The surface that this antibody Fv covered on its target, an ACT domain-containing protein from Peptoclostridium, centred on two helices and their adjoining loops and was rich in lysine, arginine and glutamate. Nothing was measured in an assay: all structures and effects on binding were model predictions.

Target sequence: MERMLSLKVESGMETLLRVVGVLRRKEFDIKNLQMDFSQCGGSSLLITLNDSEKQGLKQAIKQMEKLVDVYEITEFKGEN

Starting Fv: VH: QVQLVQSGAELKKPGASVKLSCKASGYTYRGYSMSWVKQATGQGLEWIGEIIVRADLAYYNEKFKGRATLTADKSTSTAYMELRSLRSEDSAVYFCARQEGLDDSAIWGTGTTVTVSS VL: DIQMTQSPSSLSASVGDRVTITCKASDHVGDNLAWYQQKPGQAPRLLISGASTLQTGVPSRFSGSGTGKDYTLTISSLQPEDFATYYCQQDYSDVSTFGGGTKVEIK

In silico complex, binder last:
Amino acid sequence: MERMLSLKVESGMETLLRVVGVLRRKEFDIKNLQMDFSQCGGSSLLITLNDSEKQGLKQAIKQMEKLVDVYEITEFKGEN
Amino acid sequence: QVQLVQSGAELKKPGASVKLSCKASGYTYRGYSMSWVKQATGQGLEWIGEIIVRADLAYYNEKFKGRATLTADKSTSTAYMELRSLRSEDSAVYFCARQEGLDDSAIWGTGTTVTVSS
Amino acid sequence: DIQMTQSPSSLSASVGDRVTITCKASDHVGDNLAWYQQKPGQAPRLLISGASTLQTGVPSRFSGSGTGKDYTLTISSLQPEDFATYYCQQDYSDVSTFGGGTKVEIK
């Protein structure tokens, strides 16, 4: 089942590189990455992944919590 | 370069508690996970647990659950490990280690010797 | 928990020998595998990250290989300063584990 993780990032591209590195190393099944670079309230990043018990949404949240320039880490439920 | 400065040696009696500290010096706010590792004399390395400092979430080796507590103080860049109900087999050197960024590389403290004897 | 079985537990070798140390995981760890060197009275020193990535300042005679569950640390030509104990570590799962160690001694 696809699930979406929403987060805010500081330091734009540098932090994106760290996020992608973690996602690759921990072997998450990533379907989409969408980043919107913003001057206001930090940049936003939306990660779509296939959920699982071993490397799914819960583990992704854990790994993002380890990154200092990443904050407001929540599941994005969307409308529909 | 970041260094981890650990508290001094501890001599304790069985049944007591000990709280060890690990202070990061220098520029340190990257890599918010601090691990703790036990090494008894002549033995291998044993992972105790880690704390994700920002989330105040700790993960433990099952062997140490119930007796170990990992905490951290972001304002002082110091991580703590408390070990309760000490036994003679808890006599060991205790290392802290910090993973920096994406690497497995760890910045290691020099270790704190804990001796548990009557 | 993922158990790391390291072999041999000890070995004796001469300067110039090729040394191979293996580490087997009980479950998949991918490239979340590290190798450490430890000398008496010291903290462990990271040698290899990501199964095969040599750390800065580590001599090129050290190399790591493997994937999935089976990993190898190789020292191509043993030097006097390489007599130490070596550990693997997985950091794939929420609970990290070390191998039992391999003591490399002078013959």

Numbering is sequential along each chain. Antibody residues are marked heavy or light, and all others belong to the target. Initially, heavy CDR-H2 lay against Lys62, Glu65 and Lys66, while heavy CDR-H3 and the light chain surrounded Arg25, Lys26 and Glu27. Each candidate was made from the best design so far and compared with it.

The first candidate carried heavy I52Q, and the modelled interface deteriorated. Heavy Ile52 had packed against Lys62, Glu65 and Lys66, whose long side chains offer nonpolar stems beneath their charged tips. A polar amide may suit that surface poorly, but the candidate could not be placed reliably on the target, so its contacts were unknown.

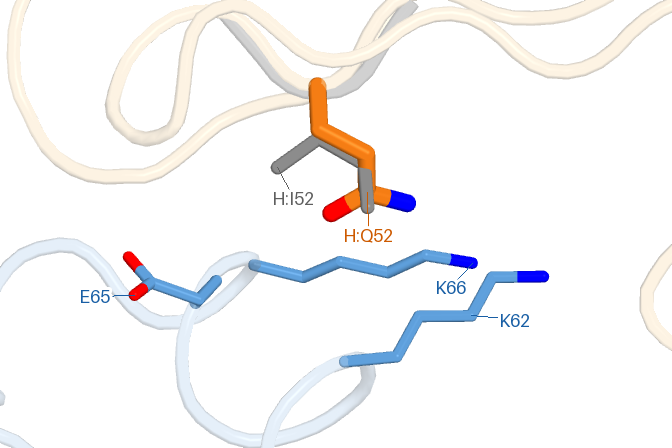
Heavy I52Q, laid onto the earlier design's pose, near Lys62, Glu65 and Lys66, with the old side chain gray, the new one orange and target residues blue. In every panel, a dashed line is a polar contact in that particular model; the description keeps to bonds found in a majority of the models.

Heavy Y32G increased predicted affinity and was carried forward. Heavy Tyr32 had made a backbone-to-backbone hydrogen bond with Lys66, which glycine preserved, and heavy Glu100 gained packing against Val68. The ring was thus unnecessary for that bond, and removing it may have let the heavy-chain loops settle more comfortably.

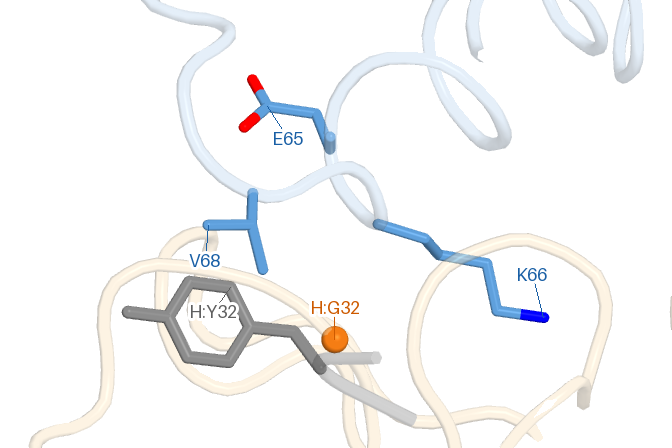
Heavy Y32G with target Glu65, Lys66 and Val68.

With light S93V, the modelled interface improved, and the mutation was retained. Neither serine nor valine held a steady target contact here. Nearby, however, light Asn32 gained a hydrogen bond to Lys26, light Asp91 a salt bridge to the same lysine, and light Tyr92 a hydrogen bond to Glu27. The branched valine perhaps acted indirectly, by shaping CDR-L3.

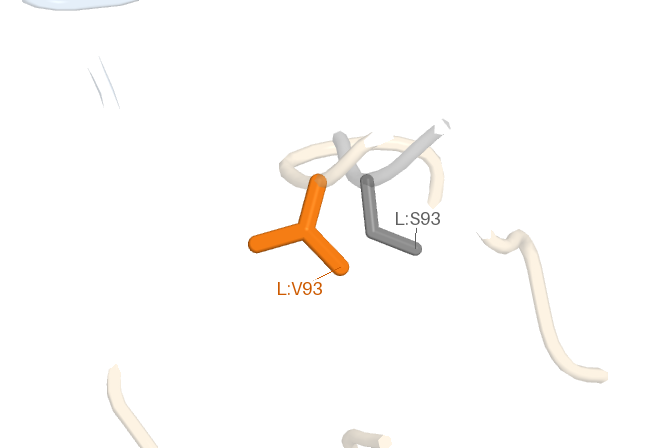
Light S93V, with no target residue close enough to be drawn.

Heavy A55W + light V95P increased predicted affinity, and both entered the best design so far. Heavy Ala55 had packed only on Glu65; tryptophan also reached Tyr71 and Ile73 on a target strand and hydrogen-bonded to the Glu65 backbone. Heavy Tyr59 gained a hydrogen bond to Glu65, while heavy Arg54 lost those to the Met64 and Glu65 backbones. Light position 95 had no steady contact before or after. The indole plausibly suited the hydrophobic strand residues, but proline might also have stiffened CDR-L3, and their contributions were not separated.

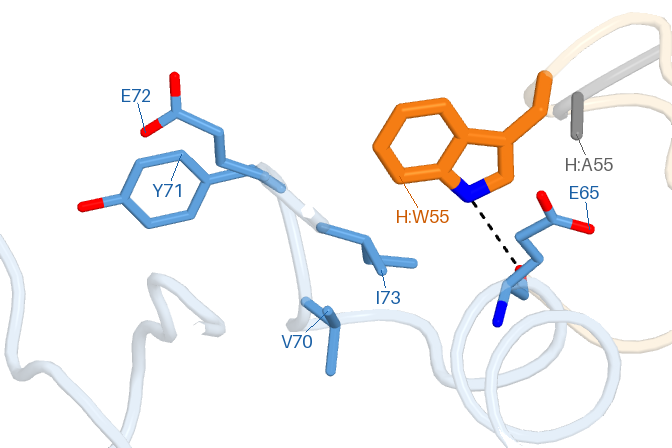
Heavy A55W with target Glu65, Tyr71 and Ile73.

Predicted affinity decreased with heavy G31N. Heavy Gly31 had only grazed Lys66 and Val68, whereas asparagine packed against Val68. The added contact did not explain the result; a polar amide beside valine, or the loss of glycine's backbone freedom, may have carried a cost.

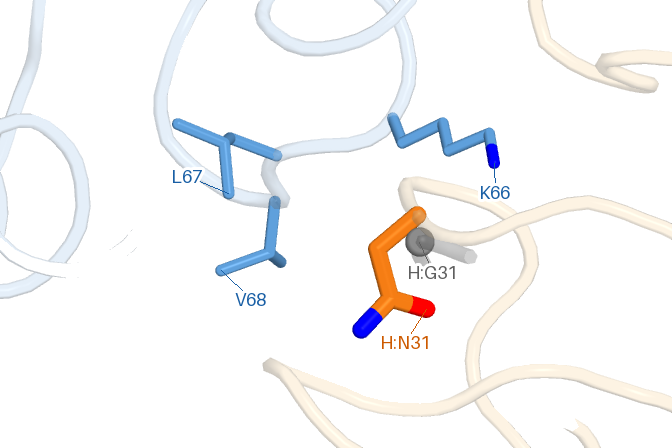
Heavy G31N with target Lys66, Leu67 and Val68.

Light D91V left predicted affinity essentially unchanged and was not adopted. Valine kept the backbone hydrogen bond from light position 91 to Lys26 but could not form the aspartate's salt bridge, and heavy Arg30 lost its packing on Val68. The charge pair apparently contributed little net benefit.

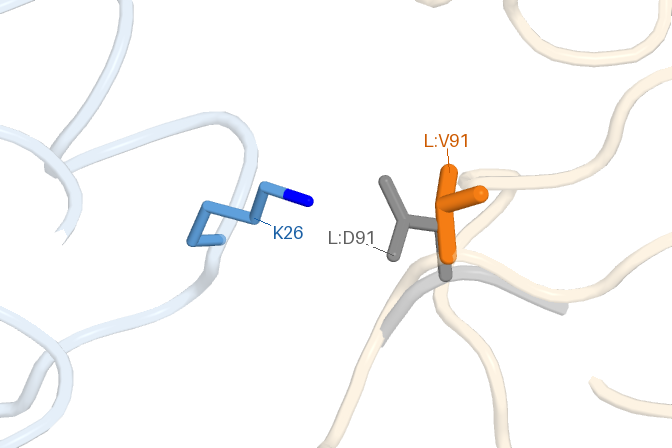
Light D91V with target Lys26.

The modelled interface was about the same after heavy G101E, which was set aside. Glycine had made no steady contact, while glutamate packed on Leu67 and Val68 and hydrogen-bonded to the Val68 backbone. Heavy Leu102 and light Asn32 both stopped packing on Arg25, suggesting that a gain on one side of the site was paid for on the other.

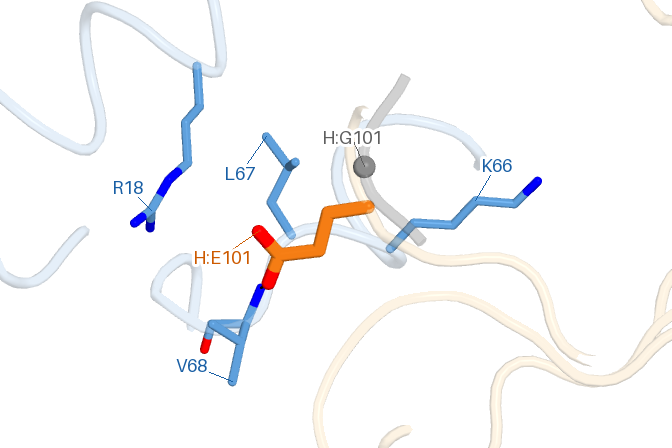
Heavy G101E with target Arg18, Leu67 and Val68.

Heavy G31N + heavy L57K produced no clear change in predicted affinity, and neither was kept. Heavy Asn31 again packed on Val68. Heavy Lys57 retained the leucine's packing on Glu65 and added a salt bridge to it; heavy Trp55 reached Glu72, but light Asn32 lost its packing on Arg25. Since heavy G31N alone had been unfavorable, the lysine may have compensated, although it was not examined by itself.

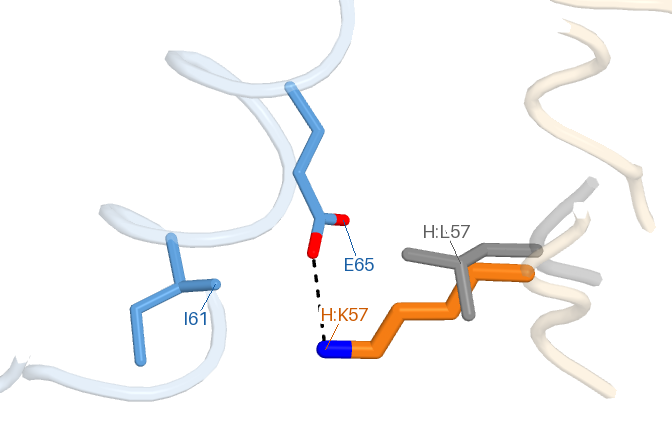
Heavy L57K with target Ile61 and Glu65.

When heavy S33E was introduced, the modelled interface deteriorated. Serine had scarcely reached Lys66, and glutamate packed against it without forming a salt bridge. The backbone bond from heavy Gly32 to Lys66 disappeared, as did heavy Leu102 packing on Arg25 and the hydrogen bond from light Asn32 to Lys26. The longer side chain probably disturbed the fit despite its complementary charge.

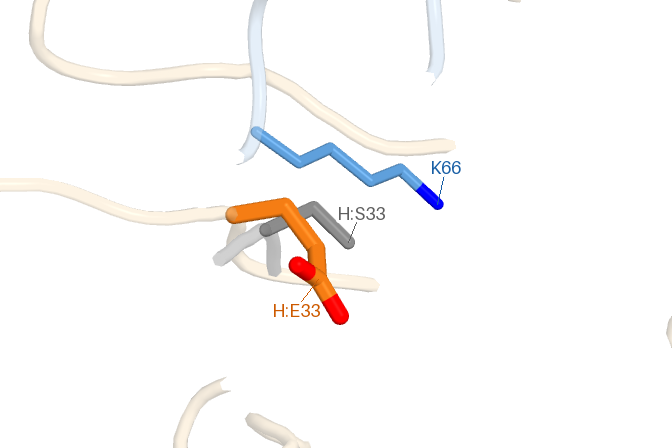
Heavy S33E with target Lys66.

Light G30Y + light D91V held predicted affinity roughly level, leaving the best design so far in place. Light Tyr30 packed on Glu27, which glycine had only brushed, but light His28 lost its contacts with Glu27 and light Tyr92 its hydrogen bond there. Light Val91 again kept only the backbone bond to Lys26. As light D91V alone had been neutral, the tyrosine seemed to exchange one set of contacts for another.

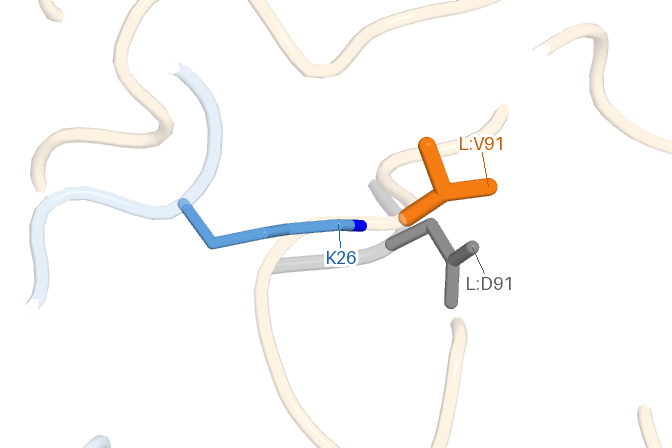
Light D91V with target Lys26.

Heavy L57F made little difference to the modelled interface and was not retained. Phenylalanine packed on Glu65 as leucine had, and heavy Arg30 lost its packing on Val68. The aromatic ring found no additional partner, consistent with a tolerant position at the edge of the site.

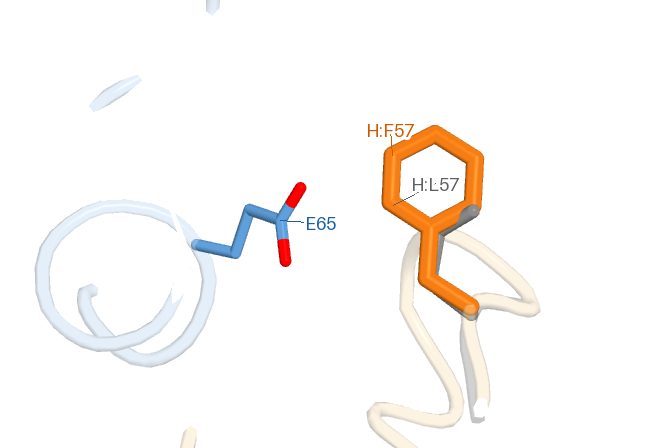
Heavy L57F with target Glu65.

Heavy G32L decreased predicted affinity. The backbone hydrogen bond from heavy Gly32 to Lys66 was lost, and leucine made no steady contact in its place. Its bulk may have shifted the backbone away from the target.

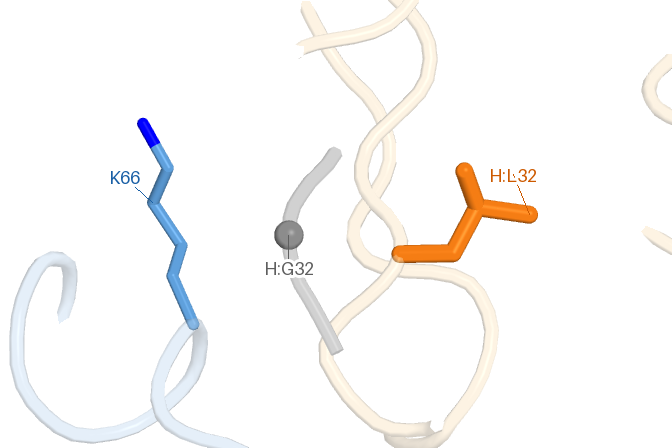
Heavy G32L with target Lys66.

With light N32Y, the modelled interface deteriorated sharply. Light Asn32 had packed on Arg25 and hydrogen-bonded to Arg25, including its backbone, and to Lys26. Tyrosine packed on both residues but made none of those bonds. The salt bridge from light Asp91 to Lys26 and heavy Leu102 packing on Arg25 also disappeared, despite some new contacts elsewhere. A large ring apparently could not replace a compact amide that both donates and accepts hydrogen bonds.

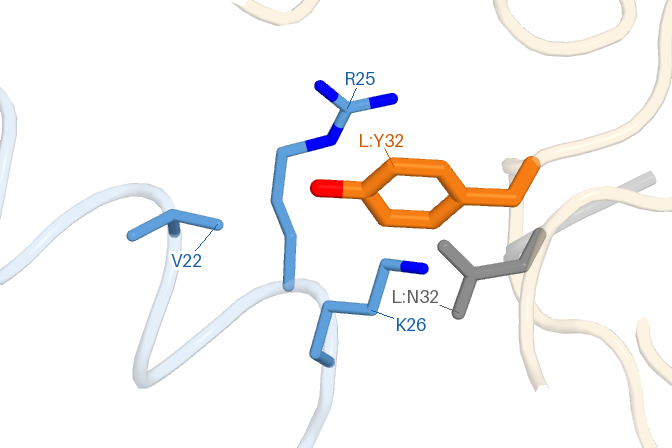
Light N32Y with target Val22, Arg25 and Lys26.

Predicted affinity decreased with heavy G32S. Serine lost glycine's backbone bond to Lys66 and had no steady contact, while heavy Leu102 no longer packed on Arg25. That so small a side chain was unfavorable suggested a very tight space, or a backbone conformation best suited to glycine.

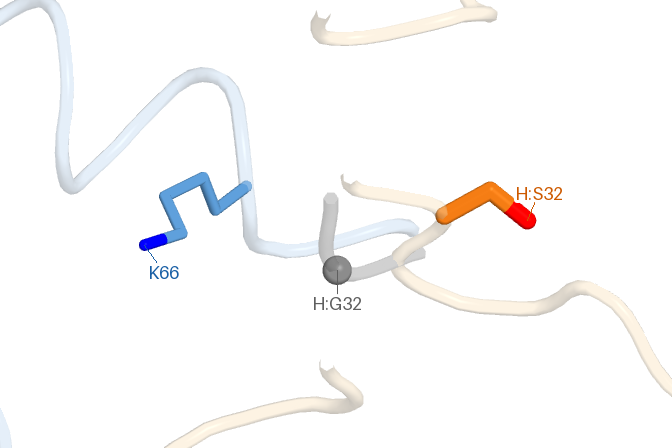
Heavy G32S with target Lys66.

For heavy W55P + light N32D, the modelled interface deteriorated. Heavy Pro55 still packed on Glu65 but lacked the tryptophan's hydrogen bond and its reach to Tyr71 and Ile73. Light Asp32 packed on Arg25 and Lys26 and formed a salt bridge with Lys26, yet lost the asparagine's hydrogen bonds. Heavy Arg54 and heavy Tyr59 also lost bonds to Leu67 and Glu65, respectively. Either mutation, or both, could have been responsible.

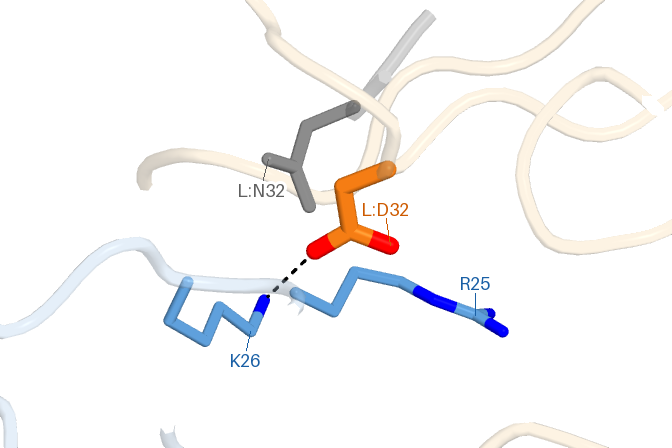
Light N32D with target Arg25 and Lys26.

Heavy Y59T + light G50D decreased predicted affinity. Heavy Thr59 kept the packing on Lys62 but lost the tyrosine's hydrogen bond to Glu65, presumably being too short. Light Asp50, like glycine, remained at the fringe of Arg25 and formed no salt bridge. Heavy Leu102 shifted from Arg25 toward Arg18 and Leu67, and light Asn32 lost its Arg25 packing and Lys26 bond. The decrease could not be assigned to one mutation.

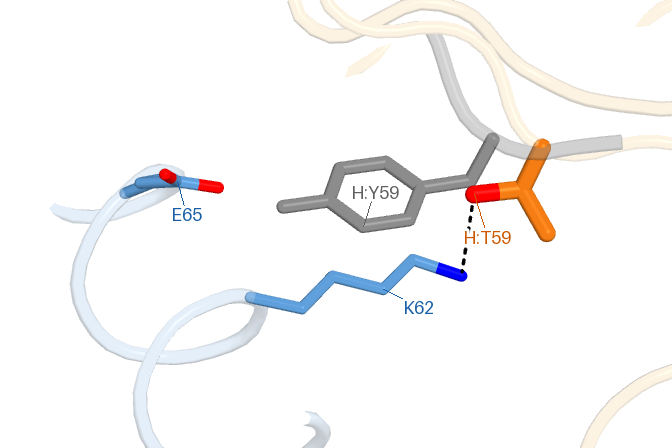
Heavy Y59T with target Lys62 and Glu65.

Heavy G32Y restored the starting residue, and the modelled interface deteriorated. Unlike in the starting design, tyrosine did not hold glycine's backbone bond to Lys66. Heavy Arg30 also lost its packing on Val68, and heavy Leu102 that on Arg25. Together with the leucine and serine results, this suggested that the loop fitted best with no side chain here.

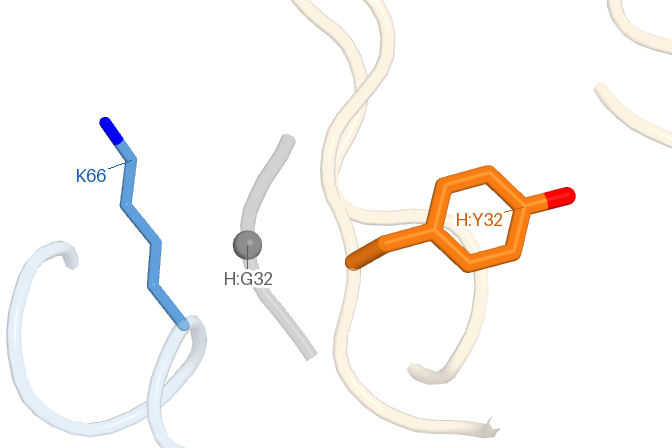
Heavy G32Y with target Lys66.

The best design overall was heavy Y32G + heavy A55W + light S93V + light V95P. Its predicted affinity was greatly increased over the start, although confidence in the modelled interface was only moderate.

Final Fv: VH: QVQLVQSGAELKKPGASVKLSCKASGYTYRGGSMSWVKQATGQGLEWIGEIIVRWDLAYYNEKFKGRATLTADKSTSTAYMELRSLRSEDSAVYFCARQEGLDDSAIWGTGTTVTVSS VL: DIQMTQSPSSLSASVGDRVTITCKASDHVGDNLAWYQQKPGQAPRLLISGASTLQTGVPSRFSGSGTGKDYTLTISSLQPEDFATYYCQQDYVDPSTFGGGTKVEIK

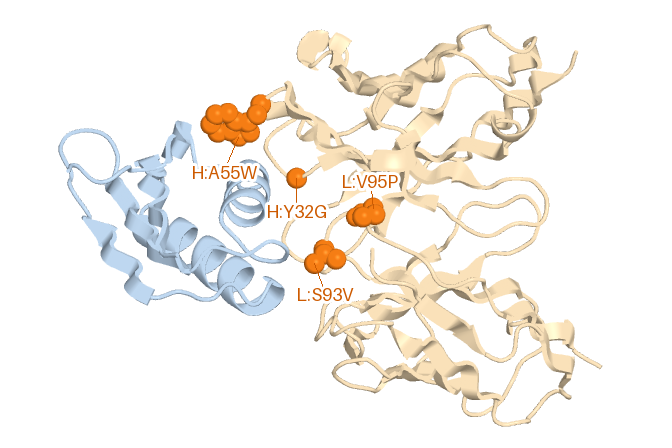
The final complex, with the target pale blue, the Fv pale orange and side chains that differ from the start as orange spheres.

Around Lys62, Glu65 and Lys66, the predictions favored glycine at heavy 32 for backbone pairing, a small residue at heavy 33 and hydrophobic isoleucine at heavy 52. The preferred design also had heavy Trp55 reaching Tyr71 and Ile73, and heavy Tyr59 bonding to Glu65, although both were varied only alongside other mutations. Heavy Arg54 bonded to the backbone of Leu67, Val68 and Val70.

Around Arg25 and Lys26, the predictions favored a compact hydrogen-bonding amide at light 32, supported by valine at light 93, which packed on Lys54 in the final model. Acidic heavy Glu50, heavy Asp104, light Asp27 and light Asp94 paired with the target's basic residues but were never varied, while heavy 57 and light 91 tolerated substitution. The predictions argued against side chains at heavy 32, asparagine alone at heavy 31, glutamine at heavy 52, a bulky ring at light 32, and adding acidic residues merely because a lysine or arginine lay nearby.